# Substitutions in a minibinder against LolB

The target is the outer-membrane lipoprotein LolB from Moraxellaceae.

Target sequence: MINLRISSLLLCLSLTGLVGCQTIKTAPSIPANSNVPSAEQFKITGKIGVRTPKQNGSAFYGWTQVGDQFAIDLTGALGIGQTSIRGQAGDVTLTSSKTGTIKAETPEELLFKATGWQAPITHLISWVNGQAVTSSAKVEKDAQGRNESIQEGGWSATLHYENESAKYPNKLNLIDDAQENRVTLTIQSRE

Starting minibinder sequence: QHLTEPEFERAFEQFEDEMLALGEEAGRKGTLTEEQLRERFDQNHERFVREKADTEEKRLAANAFFNILRALVIQAYRRAAQ

Predicted structure:
Amino acid sequence: MINLRISSLLLCLSLTGLVGCQTIKTAPSIPANSNVPSAEQFKITGKIGVRTPKQNGSAFYGWTQVGDQFAIDLTGALGIGQTSIRGQAGDVTLTSSKTGTIKAETPEELLFKATGWQAPITHLISWVNGQAVTSSAKVEKDAQGRNESIQEGGWSATLHYENESAKYPNKLNLIDDAQENRVTLTIQSRE
Amino acid sequence: QHLTEPEFERAFEQFEDEMLALGEEAGRKGTLTEEQLRERFDQNHERFVREKADTEEKRLAANAFFNILRALVIQAYRRAAQ
Repeated sequence: MINLRISSLLLCLSLTGLVGCQTIKTAPSIPANSNVPSAEQFKITGKIGVRTPKQNGSAFYGWTQVGDQFAIDLTGALGIGQTSIRGQAGDVTLTSSKTGTIKAETPEELLFKATGWQAPITHLISWVNGQAVTSSAKVEKDAQGRNESIQEGGWSATLHYENESAKYPNKLNLIDDAQENRVTLTIQSRE
Repeated sequence: QHLTEPEFERAFEQFEDEMLALGEEAGRKGTLTEEQLRERFDQNHERFVREKADTEEKRLAANAFFNILRALVIQAYRRAAQ
């Protein structure tokens, strides 16, 4: 099943990363809810990279959001480390593949407890769909009228689109106002 | 040394198990303070990366879960200390 045949497959060149490399192929399940606006729900997979003055790291993710409910799965390259984050506002839980549970009231608090990282999770939920959160956000648009740059909440986000017809971004680059922390979110699939 | 990808995965899993056991034992026996456990974990993680992660991909992956594992190790320590 692993097709990795180094040699004879149609996808050999495009598959150089498949040997021993496992990614999250589907986002975790939360039923879609037609009563939740489309701007407040998404189901994506991809890669997140974080750079801080102390260290850099990256992981693959699957992320489903429906309103304030969410589910995120994380795994490292080579299949190491598996972490599940689930919850909603006021009740967030991280569970490791090994054991142990970390609880928090907000995703930001959980992220800080678990990693020491600070990131604008609440804003990122909207930015993933190409939307600013506040009316006071400083926004720049591309030639197609899509949001290309959003500055609000102490962070700046640059949104990249695969082509002129893409409705949603496929990559976000975030930097905080102090220019100390950077986040790259690559969206490899979106349902 | 250079590890194949499956060997690296197994080495990281073994590292996780060893660190969780370190936290549990230290809490149960009272042999380390929590701050000393954090320092010991950080030293062991640095050593693992230095000795086992010979590519940037391996280093980035190990680092992505460093703080999560450290938090779980401290949690195991606290549970065993009560």

All structures and binding effects described here are computed predictions, not measurements.

## The contacts of binder helices 1 and 3

Does E13D/Q75D strengthen, weaken or preserve the starting design's predicted binding? It preserves it, by this estimate. In helix 1, the shorter Asp13 gives up packing against target Lys98 but keeps the salt bridge. In helix 3, Asp75 loses the hydrogen bond from Gln75 to the backbone of target Thr101. Neither lost contact seems essential, and the start remains the best design so far.

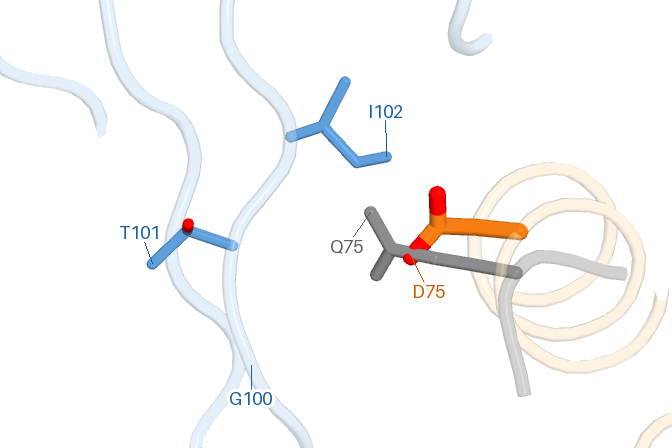
Q75D beside target Gly100, Thr101 and Ile102, with the old side chain in gray, the new one in orange and target residues in blue. Here and below, any dashes link polar atoms that lie close in one sampled model; the text goes by what most predictions agree on, which may be fewer bonds.

Is E13D/F65V expected to enhance or reduce affinity? Neither, so the start is kept. Binder Phe65 lies against target Ala59, Leu74, Thr75, Gly76 and Gly81. With valine there, the binder sits differently: Val65 meets target Phe60, Thr75 and Gly76, while Asp13 leaves target Lys98 and only grazes Ser58. The shift may compensate for the smaller hydrophobic side chain.

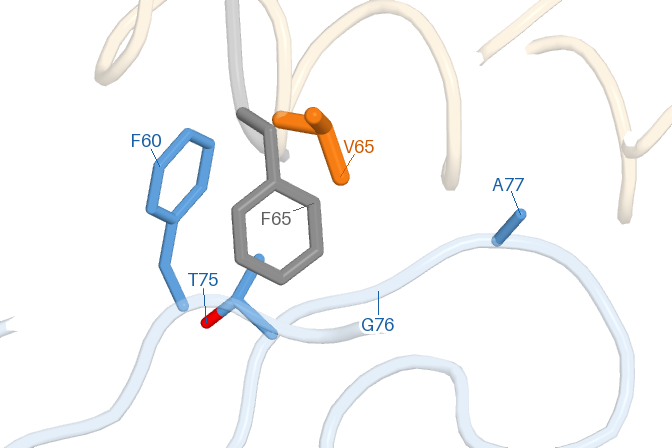
F65V near target Phe60, Thr75 and Gly76, with the old binder laid onto the new pose.

What is the expected effect of E9I/Q75L on binding? It is expected to diminish binding relative to the start. Binder Glu9 rests on target Ile80, and Gln75 bonds to the backbone of target Thr101. Both become hydrophobic, which rules out that side-chain hydrogen bond. However, Q75D loses it without evident cost, and this variant has no reliable placement on the target, so the contacts leave the decline unexplained.

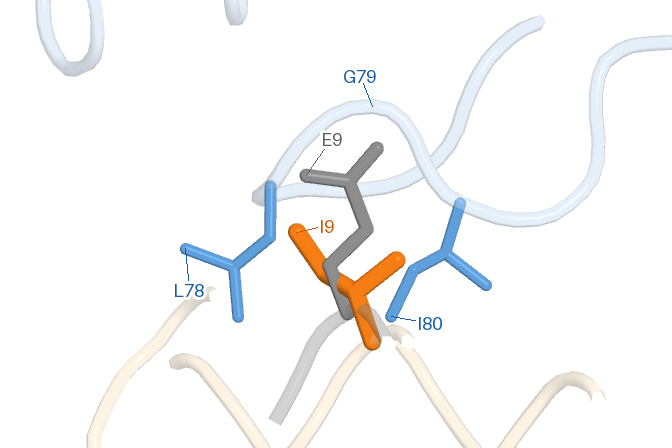
E9I beside target Leu78, Gly79 and Ile80.

How does E5F/A64H fare? Predicted binding is greatly impaired. In the starting design, Glu5 touches target Leu78 and Ala64 sits against target Ser58. Both substitutions introduce rings, and the variant cannot be positioned with confidence. Either ring might be a poor match in shape or polarity, but their effects cannot be separated.

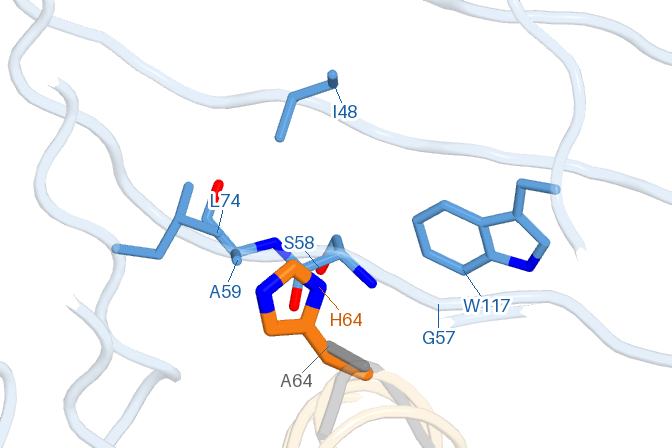
A64H laid onto the earlier design's pose, near target Ile48, Ser58, Leu74 and Trp117.

Is E16D/F65I/R79N likely to strengthen, weaken or preserve binding? It weakens it greatly, by this estimate. Binder Glu16 originally leans on target Lys98, Arg79 only brushes target Thr101, and Phe65 covers the target patch around Leu74. No dependable pose emerges for the variant. Branched isoleucine may fit that patch poorly, but the similarly branched valine is tolerated, so the other substitutions may matter too.

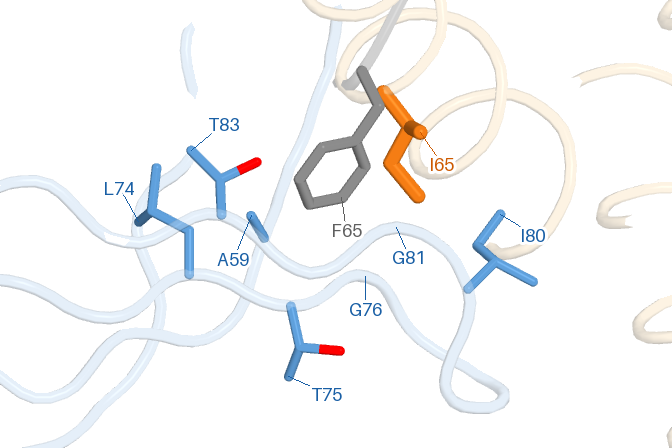
F65I laid onto the earlier design's pose, among target Ala59, Leu74, Gly76 and Gly81.

Should N67P/Q75A raise or lower affinity? It is expected to lower it. The starting binder's Asn67 and Gln75 hydrogen-bond to the target backbone at Thr115 and Thr101, respectively, and neither new side chain can do so. Proline also lacks the backbone NH that a helix needs and may distort helix 3, although the variant's placement is too uncertain to confirm a cause.

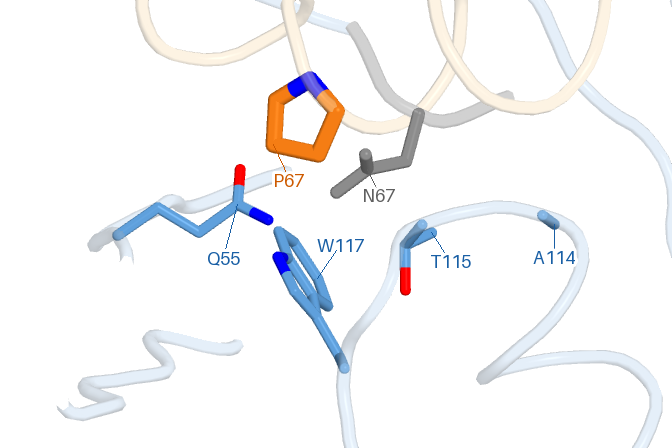
N67P near target Gln55, Ala114, Thr115 and Trp117.

What should A61G/F66K/R79K do to binding? It is expected to diminish binding sharply. Binder Ala61 nestles against target Gly76, Ala77 and Ile80, whereas Phe66 and Arg79 scarcely reach target Gln55 and Thr101. Glycine removes the packing methyl group and tends to loosen helices. That is a plausible cause, but with simultaneous substitutions and no trustworthy pose it remains an inference.

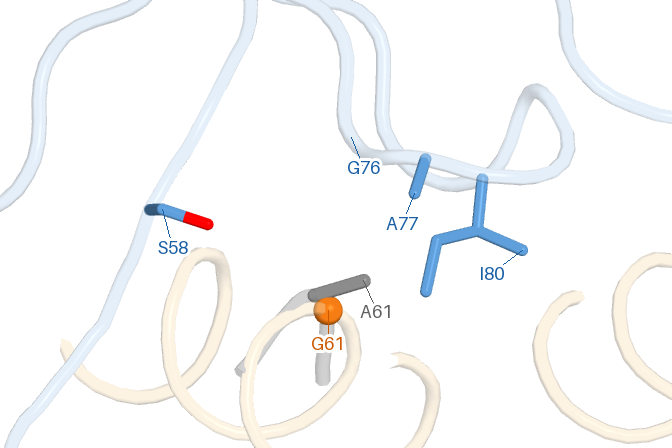
A61G laid onto the earlier design's pose, beside target Gly76, Ala77 and Ile80.

What is the outcome of E13D/F65A? Modelled binding is severely impaired, and no clear pose is found. This variant differs from the tolerated E13D/F65V only at binder position 65, which points to the alanine. A methyl group is probably too small to cover the target surface around Thr75 and Gly76, which phenylalanine and valine both reach.

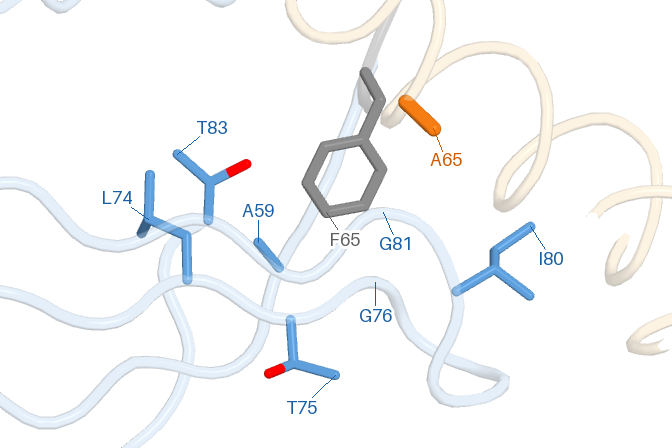
F65A facing target Ala59, Leu74, Thr75, Gly76 and Gly81.

Would A64S/F66D strengthen, weaken or preserve binding? It weakens it, by this prediction, so the start is still the best design so far. Binder Ala64 contacts target Ser58, and Phe66 skims target Gln55. The variant's own contacts are uncertain. Serine and aspartate both cost more to remove from water and favor helices less than the residues they replace, so either could contribute.

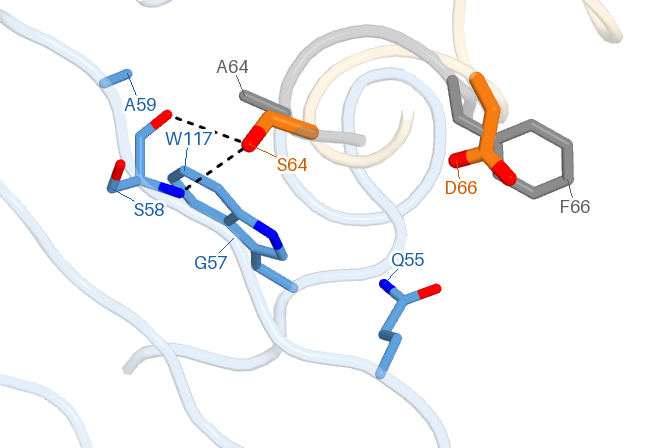
A64S/F66D near target Gln55, Gly57, Ser58 and Ala59.

## Around target Ala77 and the adjoining loop

Is E9K/A61S expected to enhance or reduce affinity? It is expected to enhance it greatly. Binder Ser61 keeps alanine's packing against target Gly76, Ala77 and Ile80 and adds a hydrogen bond to the Ala77 backbone. Lys9 retains glutamate's contact with target Ile80 and also reaches Gly79. Serine seems small enough to fit while satisfying a backbone polar group, and lysine's long chain can lie along the loop. Neither is tested alone, and both are carried forward in the new best design so far.

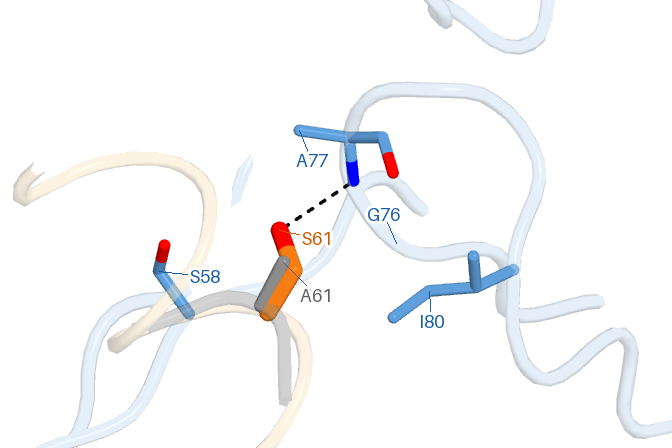
A61S beside target Ser58, Gly76, Ala77 and Ile80.

What effect is expected from adding E5Y/L20N to this design? Binding is expected to fall steeply. In the best design so far, Glu5 hydrogen-bonds to target Gln22 and rests on Leu78, while binder Leu20 touches target Thr99. Bulky tyrosine may disrupt that bond, and asparagine offers less hydrophobic surface than leucine. The variant has no convincing pose to distinguish these explanations.

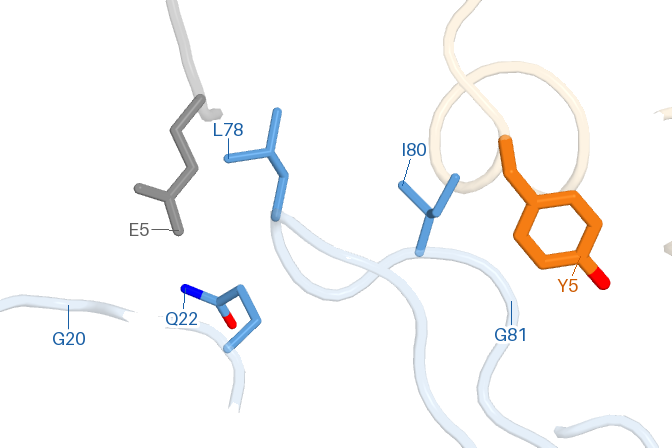
E5Y laid onto the earlier design's pose, near target Gln22, Leu78 and Ile80.

How does binding respond to E57I/N63Y? It is predicted to be badly impaired. Before the change, binder Glu57 lies against target Ala77, and Asn63 touches target Gln55 while bonding to the backbone of Asn56. Tyrosine is unlikely to reproduce the short amide's geometry, and isoleucine removes a charge. The variant's position is unresolved, so neither can be singled out.

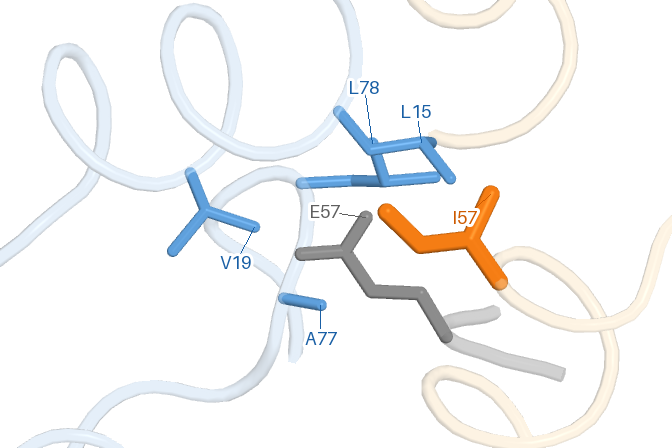
E57I near target Leu15, Val19, Ala77 and Leu78.

## The target strands facing helix 3

Does A64I/L72Q/Q75L strengthen, weaken or preserve binding? It strengthens it, by this estimate, and becomes the best design so far. Where binder Ala64 meets only target Ser58, Ile64 also reaches Gly57, Ala59 and Trp117, suggesting room for a larger hydrophobic group. Binder Leu72 lies along target Thr99 to Ile102; Gln72 still touches both of these and forms hydrogen bonds to Ser96, Thr99 and the Gly100 backbone. Leu75 loses the bond to target Thr101 and makes only glancing contact.

Elsewhere, binder Phe12, Glu16 and Leu60 gain contacts with target Gly81, Lys98 and Ser58, respectively, while Lys9 and Phe66 lose theirs with target Gly79 and Gln55. The gain cannot be assigned to one substitution.

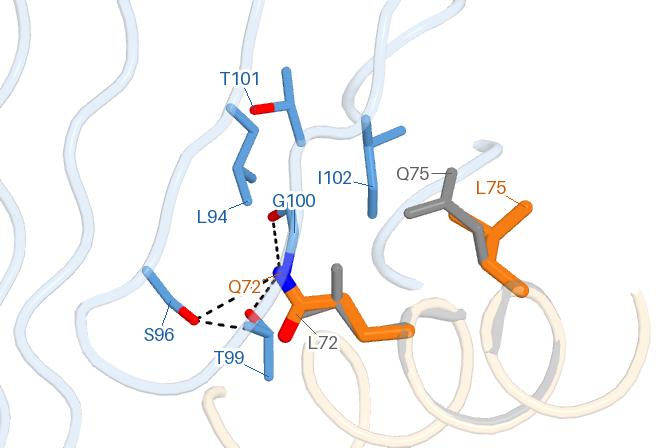
L72Q/Q75L beside target Ser96, Thr99, Gly100, Thr101 and Ile102.

Is I64F/Q72L likely to increase or decrease affinity? It is expected to increase it, and both substitutions are carried forward. Binder Phe64 keeps isoleucine's contacts with target Gly57, Ser58 and Ala59, and exchanges Trp117 for Ile48 and Leu74. The restored Leu72 gives up glutamine's hydrogen bonds and settles against target Gly100, Thr101 and Ile102. The ring may fill the hydrophobic surface between strands more fully, though leucine could also contribute. More hydrogen bonds do not automatically make a better design.

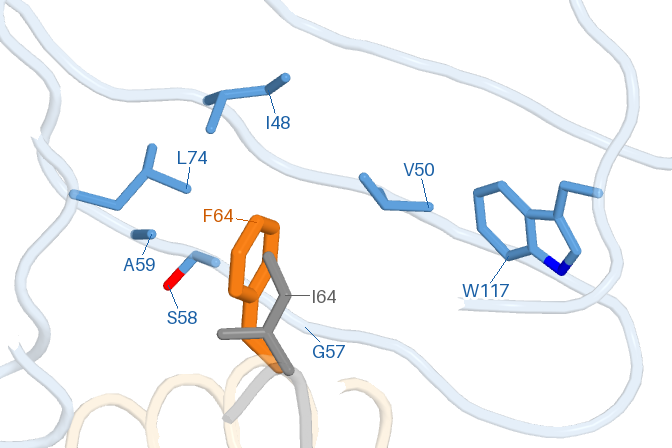
I64F among target Ile48, Gly57, Ser58, Ala59, Leu74 and Trp117.

What is F12T/L60S/F65H expected to do? It is expected to diminish binding. Binder Thr12 keeps target Ile80 but loses Gly81. Ser60 preserves the backbone-to-backbone hydrogen bond with target Ser58 and adds a side-chain bond to it, yet of leucine's packing across Asn56 to Ser58, only Gly57 remains. His65 retains just Gly81 from phenylalanine's broad footprint on the target. The lost packing probably outweighs the added bond.

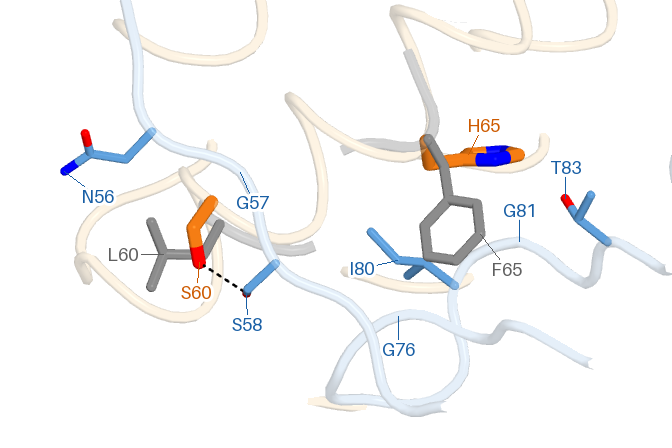
L60S/F65H near target Asn56, Gly57, Ser58, Gly76 and Gly81.

How does H45N/F64D/L72F compare with the best design so far? Its predicted binding is greatly impaired, and it has no reliable pose. Binder His45, in helix 2, hardly reaches target Gln55, but Phe64 lies against target Ile48 and Leu74, where burying aspartate's charge would probably be costly. Phe72 might also crowd the target's Gly100 to Ile102 strand, where leucine fits. These effects are not isolated.

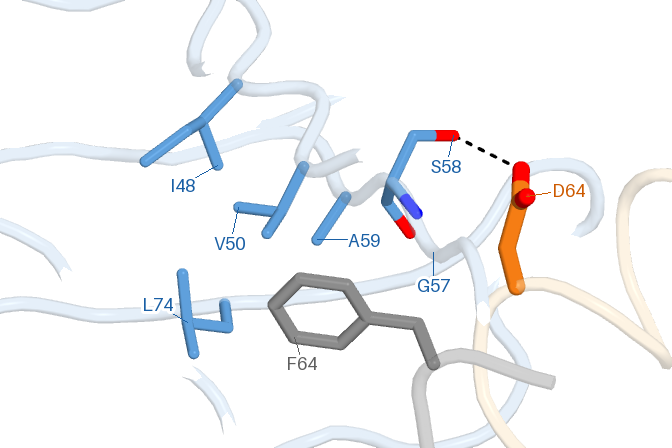
F64D facing target Ile48, Val50, Ala59 and Leu74.

## The interface as a whole

The best design overall is the one produced by I64F/Q72L. It differs from the start by E9K/A61S/A64F/Q75L, is predicted to bind far better, and has a confidently modelled interface.

Final sequence: QHLTEPEFKRAFEQFEDEMLALGEEAGRKGTLTEEQLRERFDQNHERFVREKADTEEKRLSANFFFNILRALVILAYRRAAQ

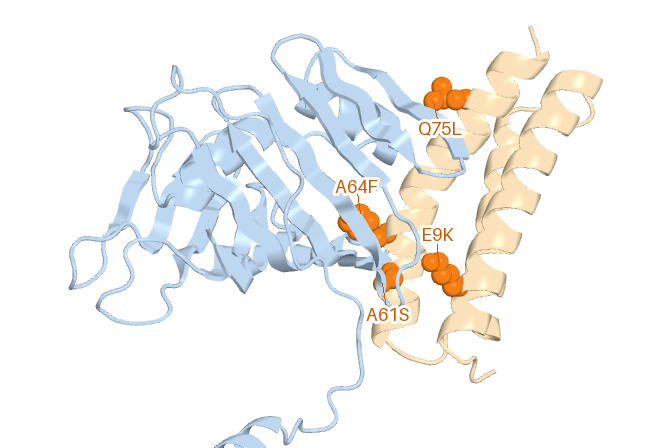
The whole final complex, with the target in pale blue, the binder in pale orange and side chains that differ from the start as orange spheres.

The predictions favor a binder whose helix 3 lays hydrophobic side chains across LolB's strands: Leu60 along target Asn56 to Ser58, Phe64 toward Ile48 and Leu74, Phe65 over Leu74 to Gly76, Ile68 on Leu94, and Leu72 and Leu75 on Ile102. Short polar side chains complement them, with binder Ser61 and Asn63 bonding to the target backbone at Ala77 and Asn56. From helix 1, Glu5, Phe8, Lys9 and Phe12 cover the target's Leu78 to Gly81 loop, while Asp17 pairs with target Lys98.

Binder positions 13 and 75 appear more forgiving, and glutamine is also workable at 72. The clearest thing to avoid is alanine at 65. With less certainty, because the substitutions come in groups, the predictions also disfavor polar or charged residues at 64, glycine or proline within helix 3, and exchanging broad hydrophobic contacts for smaller polar side chains.